Designing a minibinder against a UDP binding domain-containing protein

The target is a UDP binding domain-containing protein from an unclassified Mesorhizobium.

Target sequence: MPVVGSRILVMGAAFKENCPDLRNSKVADIVTRLKEYNAGIDIWDPWVDAQECARAFGITSMKDIPDEPYDGVIVAVGHRQFRALGVDGLQALCKTPGVIYDIKGLFRRHVTDGRF

Starting binder: SEKEEIIKEFKRFMERAKNKGVSIELGVLVFIAALHLKGPPHAKKTLKAIFKEYFGIDFDFDFEDEEERRRRRRRRQ

The predicted pose of the binder on its target:
């Protein structure tokens, strides 16, 4: 069931928060899976090397906050730059309509559409 | 149980997504990605349960999760 034309932002590619290490990152598996559904995927990670990310994941990561919103936003890693973004900054990354999932629980439950 | 809690969260999330006008397909995709990144060993079983309950489909994921990779590597030693 394709999600053609949808754009998803993955916030974080590193193995763990506040670290540039891409080794053993679960984000690679998810990027592969999302591509199988024909979703457009961008990765924002202020720590990882963009070219290393391109080699490992097939997508050149962005070092800086993207300047356009997405249909879906996934907070995958708990980098401090994402905490510093604040509620308004996070919500500005998401289109209306759009969804935000906070896997790491960086934000209070009401700020996003889902978290574990 | 943890499975029951994840299914409850899936239903809550899908309701929110629907109320915001987000497509069912996008909502499901985002949740699947989020569940895989969470990384519990039973994520595959939980996804099967969600697909069965929500779509009426006996779904079989054709991929390994992180726990299965670790167990396979250990058995080969």
């Amino acid at each position: 069931m394709p999600v053609v034309g949808s754009r998803i932002l993955v916030m974080g590619a590193a193995f763990k928060e506040n670290c540039p290490d891409l080794r053993n990152s679960k984000v690679a598996d998810i990027v592969t899976r999302l591509k199988e559904y024909n979703a457009g995927i961008d990765i924002w990670d202020p720590w990882v090397d963009a070219q290393e990310c391109a080699r490992a994941f097939g997508i050149t990561s962005m070092k800086d906050i993207p300047d356009e919103p997405y249909d879906g936003v996934i907070v995958a890693v708990g980098h401090r730059q994402f905490r510093a973004l604040g509620v308004d900054g996070l919500q500005a990354l998401c289109k209306t309509p759009g969804v935000i999932y906070d896997i790491k629980g960086l934000f209070r439950r009401h700020v996003t559409d889902g978290r574990f | 149980s943890e499975k029951e809690e994840i299914i409850k969260e899936f239903k809550r999330f899908m309701e929110r997504a629907k109320n915001k006008g987000v497509s069912i397909e996008l909502g499901v995709l985002v949740f699947i990605a989020a569940l895989h990144l969470k990384g519990p060993p039973h994520a595959k079983k939980t996804l099967k349960a969600i697909f069965k309950e929500y779509f009426g489909i006996d779904f079989d994921f054709d991929f390994e999760d992180e726990e299965e990779r670790r167990r396979r590597r250990r058995r080969r030693q």

Every structure and binding outcome described here is a computed prediction, not a measurement.

Variant 1. Binder loop residue V22 rests against target P97, G98 and V99, while R69 has no lasting contact. What do V22K and R69N do? Prediction: They are expected to reduce affinity greatly. No reliable complex emerges, possibly because a long, charged lysine suits this small nonpolar patch poorly.

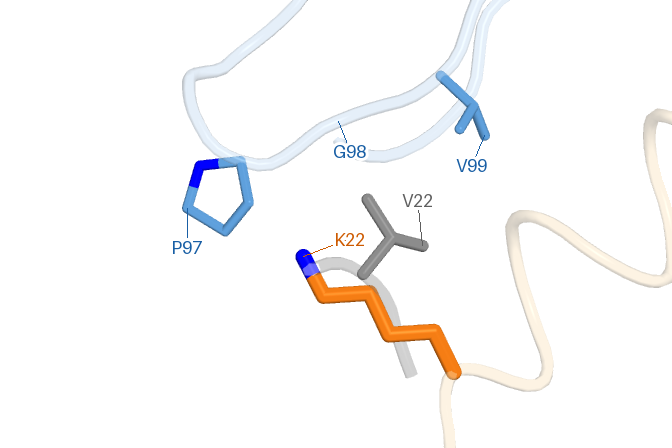
V22K laid onto the earlier pose by target P97, G98 and V99, with the old side chain gray, the new orange and target residues blue. Each close-up shows one of several predicted models, with close polar atoms joined by dashes; the text follows the consensus of the predictions, so the two can differ.

Variant 2. On binder helix 2, E25 touches target M1, and V30 meets target I74, V99 and Y101. How do E25F and V30I fare? Prediction: Computed binding goes up, making this the best design so far. F25 lies against target V3, and binder I30 reaches target I8, I74 and Y101. Either substitution may help by covering more hydrophobic surface.

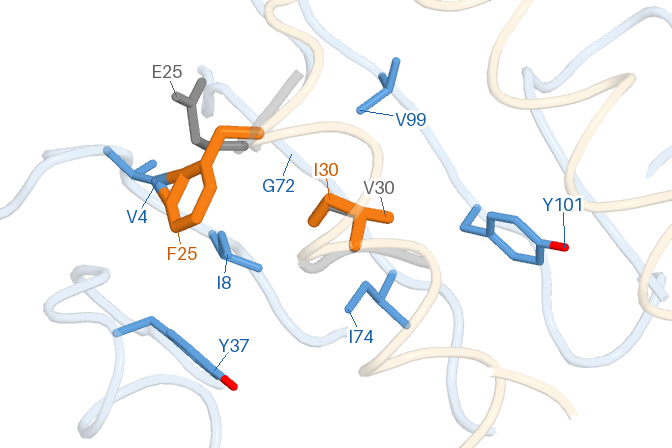
V30I and E25F with target I8, Y37, I74 and Y101.

Variant 3. Neither E5 on binder helix 1 nor T46 on helix 3 consistently touches the target. What follows from E5R and T46E? Prediction: The variant is a poorer predicted binder. R5 grazes target F116, and binder I30 loses contact with target I8, suggesting an indirect disturbance of the fit.

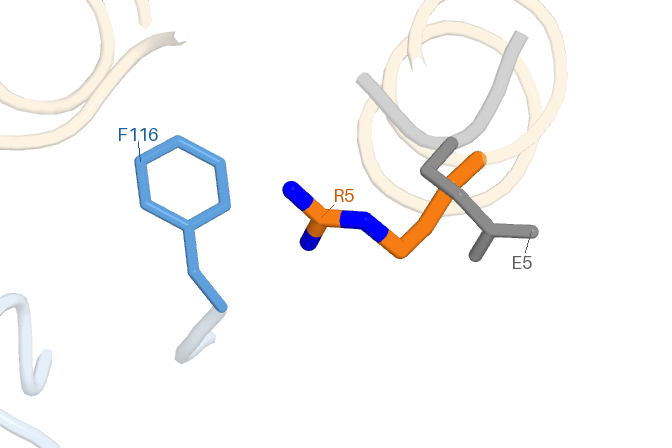
E5R with target F116.

Variant 4. On binder helix 2, A33 contacts target I30 and K38 contacts target F116. What happens with A33S and K38E? Prediction: The pair is predicted to be very damaging. Both contacts survive, and E38 even adds a salt bridge to target K104. Placing serine's hydroxyl in hydrophobic surroundings may cost more than that bridge returns.

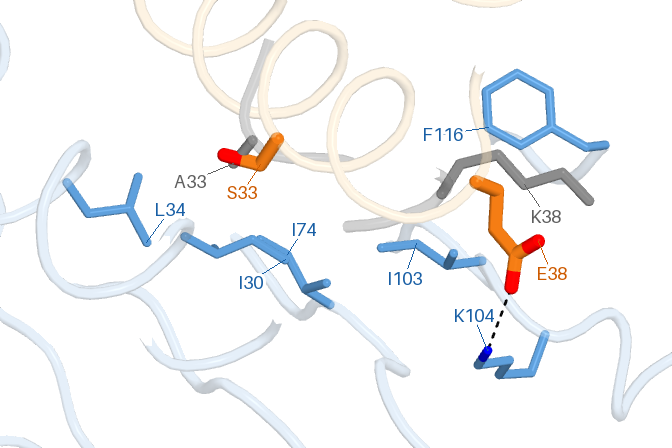
K38E and A33S with target I30, K104 and F116.

Variant 5. Binder A33 sits against target I30, and loop residue F63 brushes target R33. What is the effect of A33L and F63M? Prediction: Computed binding goes down. L33 additionally reaches target L34 and I74, while M63 makes no lasting contact. Leucine may crowd the site, or the loss of phenylalanine may matter.

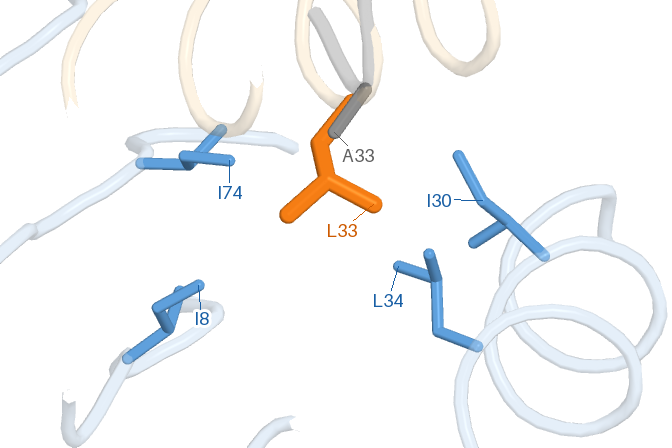
A33L with target I8, I30, L34 and I74.

Variant 6. On binder helix 1, R16 and K20 form salt bridges with target D113, and K20 hydrogen-bonds to the target G98 backbone. What do R16W and K20R bring? Prediction: Computed binding drops steeply. The binder has no dependable placement, perhaps because bulkier side chains disrupt this polar cluster.

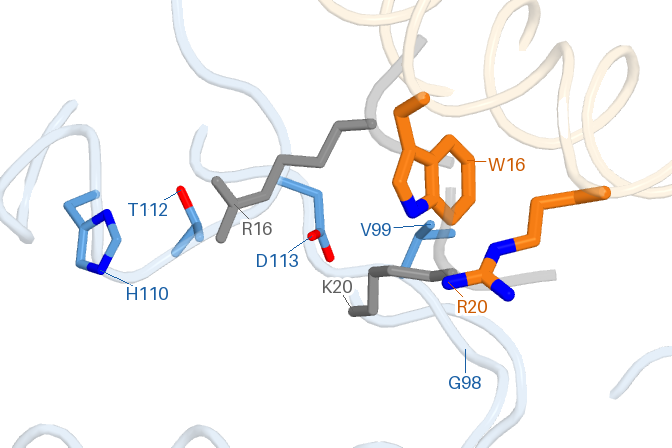
K20R and R16W laid onto the earlier pose by target G98, T112 and D113.

Variant 7. On binder helix 2, F25 covers target V3 and L35 meets target F116. How do F25M and L35I compare? Prediction: This is a much poorer predicted binder. Both contacts persist and M25 adds target M1, so the contacts leave the decline unexplained.

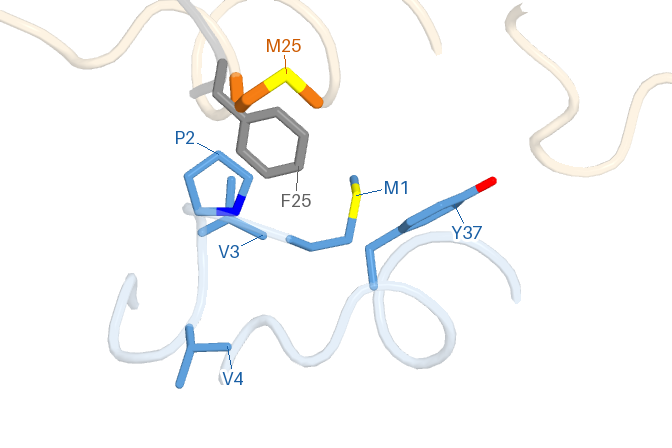
F25M with target M1, V3 and Y37.

Variant 8. Binder V22 lies on target P97, G98 and V99, while loop residue E64 has no regular target partner. What comes of V22T and E64L? Prediction: They are expected to reduce affinity sharply. T22 hydrogen-bonds to the target G98 backbone and keeps V99 but loses P97. As with lysine, polarity here may be unfavorable, though neither variant isolates it.

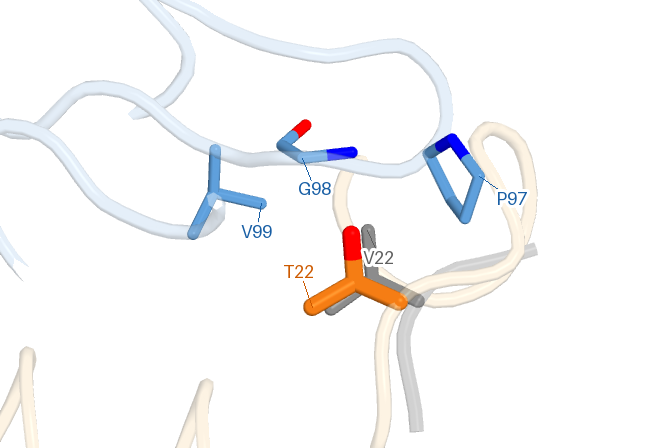
V22T with target P97, G98 and V99.

Variant 9. F13 on binder helix 1 nestles against target V99, Y101 and D113, while E64 lacks a stable contact. What about F13N with E64W? Prediction: Computed binding falls a long way. No convincing complex forms, plausibly because small, polar asparagine cannot replace the ring's packing.

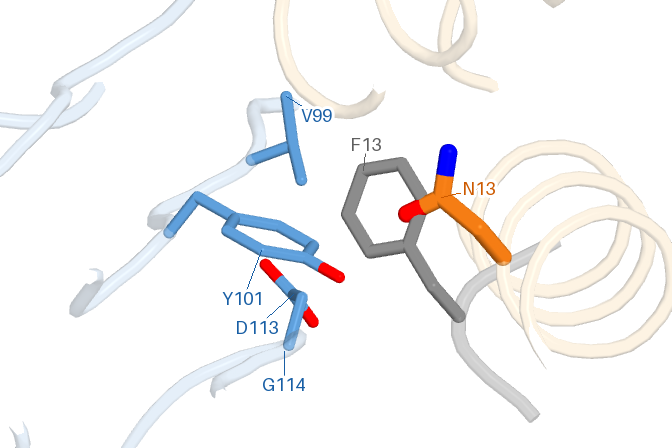
F13N with target V99, Y101, D113 and G114.

Variant 10. On binder helix 1, E9 and R16 form salt bridges with target R109 and D113, respectively. What do E9D and R16Q do? Prediction: They are predicted to be tolerated, with essentially no change, and are not carried forward. D9 touches target F116 and Q16 stays against target D113. Both bridges vanish, suggesting neither is essential.

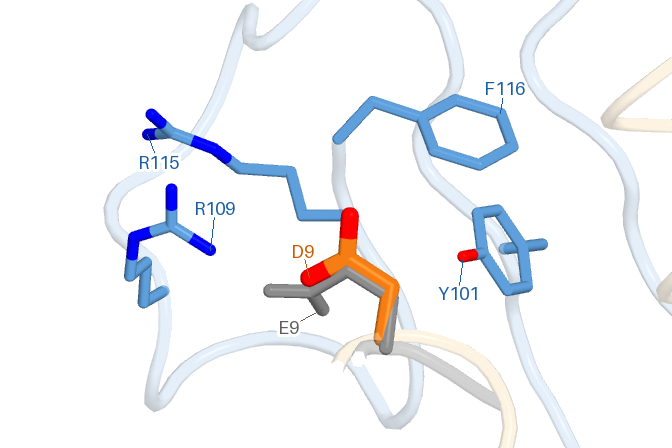
E9D with target Y101, R109, R115 and F116.

Variant 11. On binder helix 2, L26 touches target D71, and L29 meets target L34 and Y37. How do L26F and L29I fare? Prediction: They are expected to enhance affinity and join the best design so far. F26 spans target V3, S6, I8, D71, G72 and V99, while I29 contacts target V3 and Y37. The ring's broad coverage is a plausible reason, though either substitution could contribute.

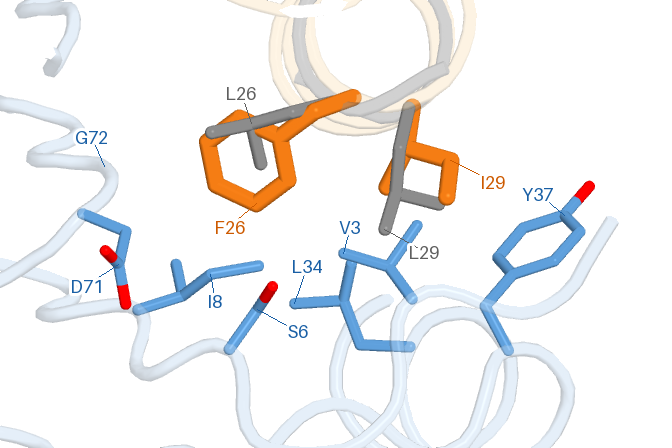
L26F and L29I with target V3, I8, Y37 and D71.

Variant 12. Binder R16 now hydrogen-bonds to the backbone of target R109, H110 and T112 while pairing with D113. On binder helix 2, F31 contacts target Y101 and F116. What follows from R16T and F31V? Prediction: The pair is predicted to be severely damaging. No trustworthy pose results. Since glutamine at 16 appears tolerated, the lost ring may matter more, although threonine and valine both suit helices relatively poorly.

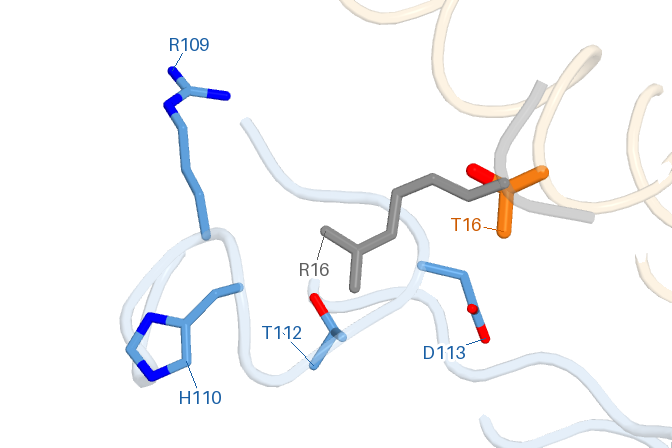
R16T with target R109, H110, T112 and D113.

Variant 13. Binder A33 faces target I30, and loop residue F61 has no persistent contact. What happens with A33I and F61Y? Prediction: Computed binding declines. I33 adds target L34 and I74, Y61 skims target R33, and binder E66 loses its salt bridge to target K26. Extra bulk at 33 may shift the binder.

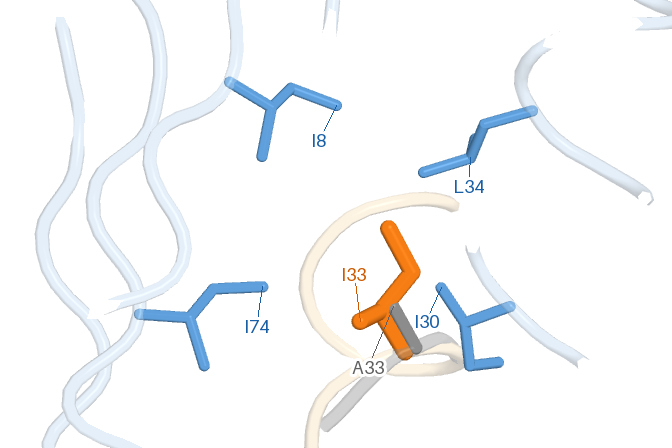
A33I with target I8, I30, L34 and I74.

Variant 14. Binder E9 pairs with target R109 and touches F116. On binder helix 2, H36 hydrogen-bonds to target D29 and lies against target I30. What do E9A and H36I bring? Prediction: They are predicted to be advantageous, and both are carried forward. A9 keeps only target F116, and I36 only target I30. Nonpolar packing, or alanine's preference for helices, may outweigh the lost polar bonds.

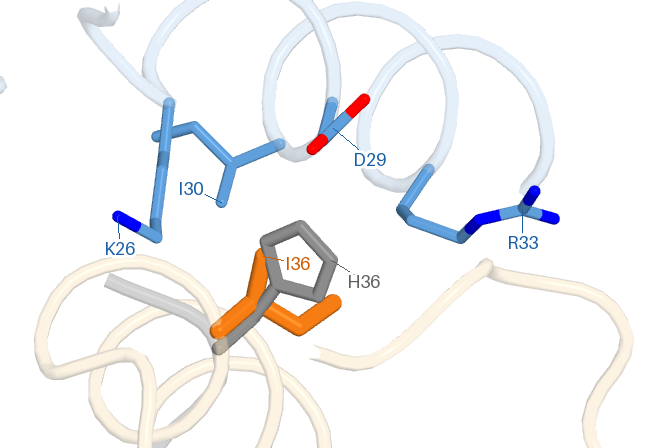
H36I with target K26, D29, I30 and R33.

Variant 15. In a binder loop, F63 grazes target R33 and D65 has no lasting contact. How do F63M and D65T compare? Prediction: The variant is a poorer predicted binder. M63 still grazes target R33, but binder D62 and E66 lose their salt bridges to target R33 and K26, and binder A33 parts from target L34. The loop may be rearranging.

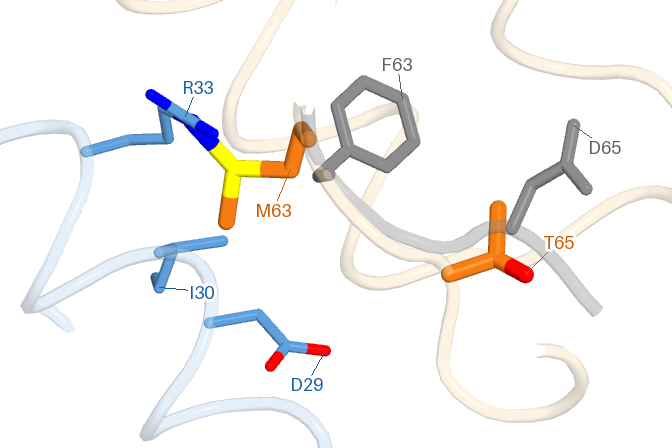
F63M and D65T with target D29, I30 and R33.

Variant 16. Binder A33 now fits against target I30 and L34, while E64 still has no regular partner. What comes of A33M and E64D? Prediction: They are expected to reduce affinity greatly. The binder cannot be placed reliably, consistent with too little room for methionine at 33.

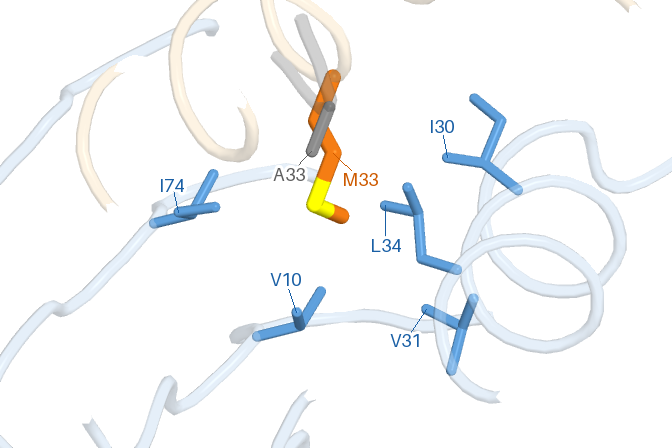
A33M with target V10, I30, L34 and I74.

Variant 17. I32 on binder helix 2 lightly touches target Y37, and D65 has no stable contact. What is the effect of I32L and D65T? Prediction: Computed binding goes down. L32 meets target R33, and binder S23 and K38 gain target M1 and I103, none of which explains the decline. D65T, shared with variant 15, may contribute.

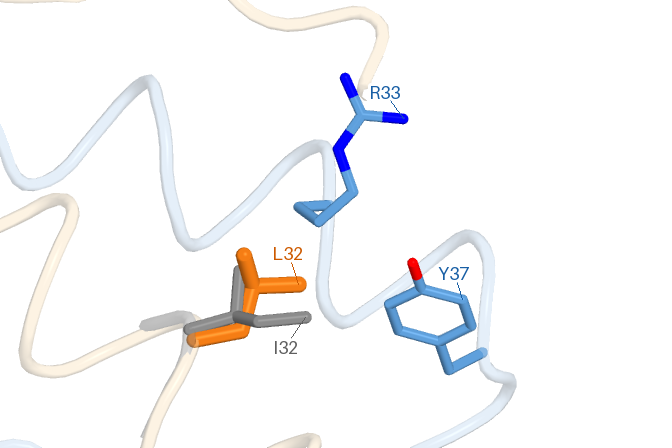
I32L with target R33 and Y37.

The best design overall is variant 14, carrying E9A, E25F, L26F, L29I, V30I and H36I. It is a far better predicted binder than the start, with a confidently modelled interface.

Final binder: SEKEEIIKAFKRFMERAKNKGVSIFFGVIIFIAALILKGPPHAKKTLKAIFKEYFGIDFDFDFEDEEERRRRRRRRQ

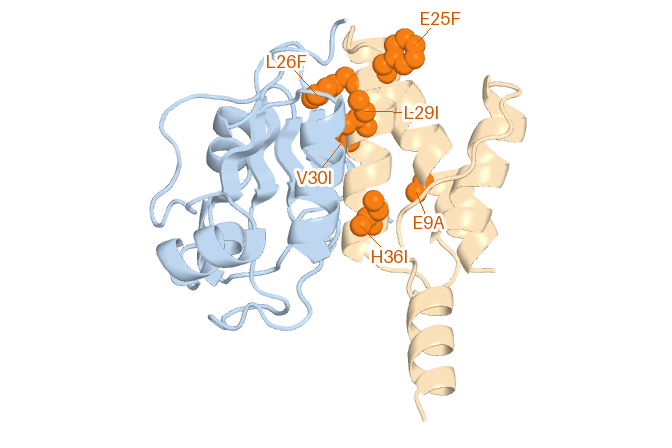
The final complex, with the target pale blue, the binder pale orange and side chains that differ from the start as orange spheres.

For this target, the predictions favor a broad hydrophobic face on binder helix 2. Aromatic F25 and F26, with branched I29 and I30, cover the surface around target V3, I8, Y37 and I74. Binder F31, A34 and L35 gather at target F116, while binder I36 and L37 lie against target I30. Position 33 appears to need a small nonpolar residue, since every variant replacing its alanine lowers computed binding.

Elsewhere on the binder, the predictions favor aromatic F13, nonpolar V22, and K20 pairing with target D113. The salt bridges from binder positions 9 and 16 seem dispensable, although variants with tryptophan or threonine at 16 fare badly.

The predictions argue against polar residues at binder 13, 22 and 33, bulk at 33, removing the rings at 25 and 31, and disturbing the loop around 63 to 65. Added contacts alone do not ensure better computed binding, and because the substitutions come in pairs, each single-position preference remains an inference.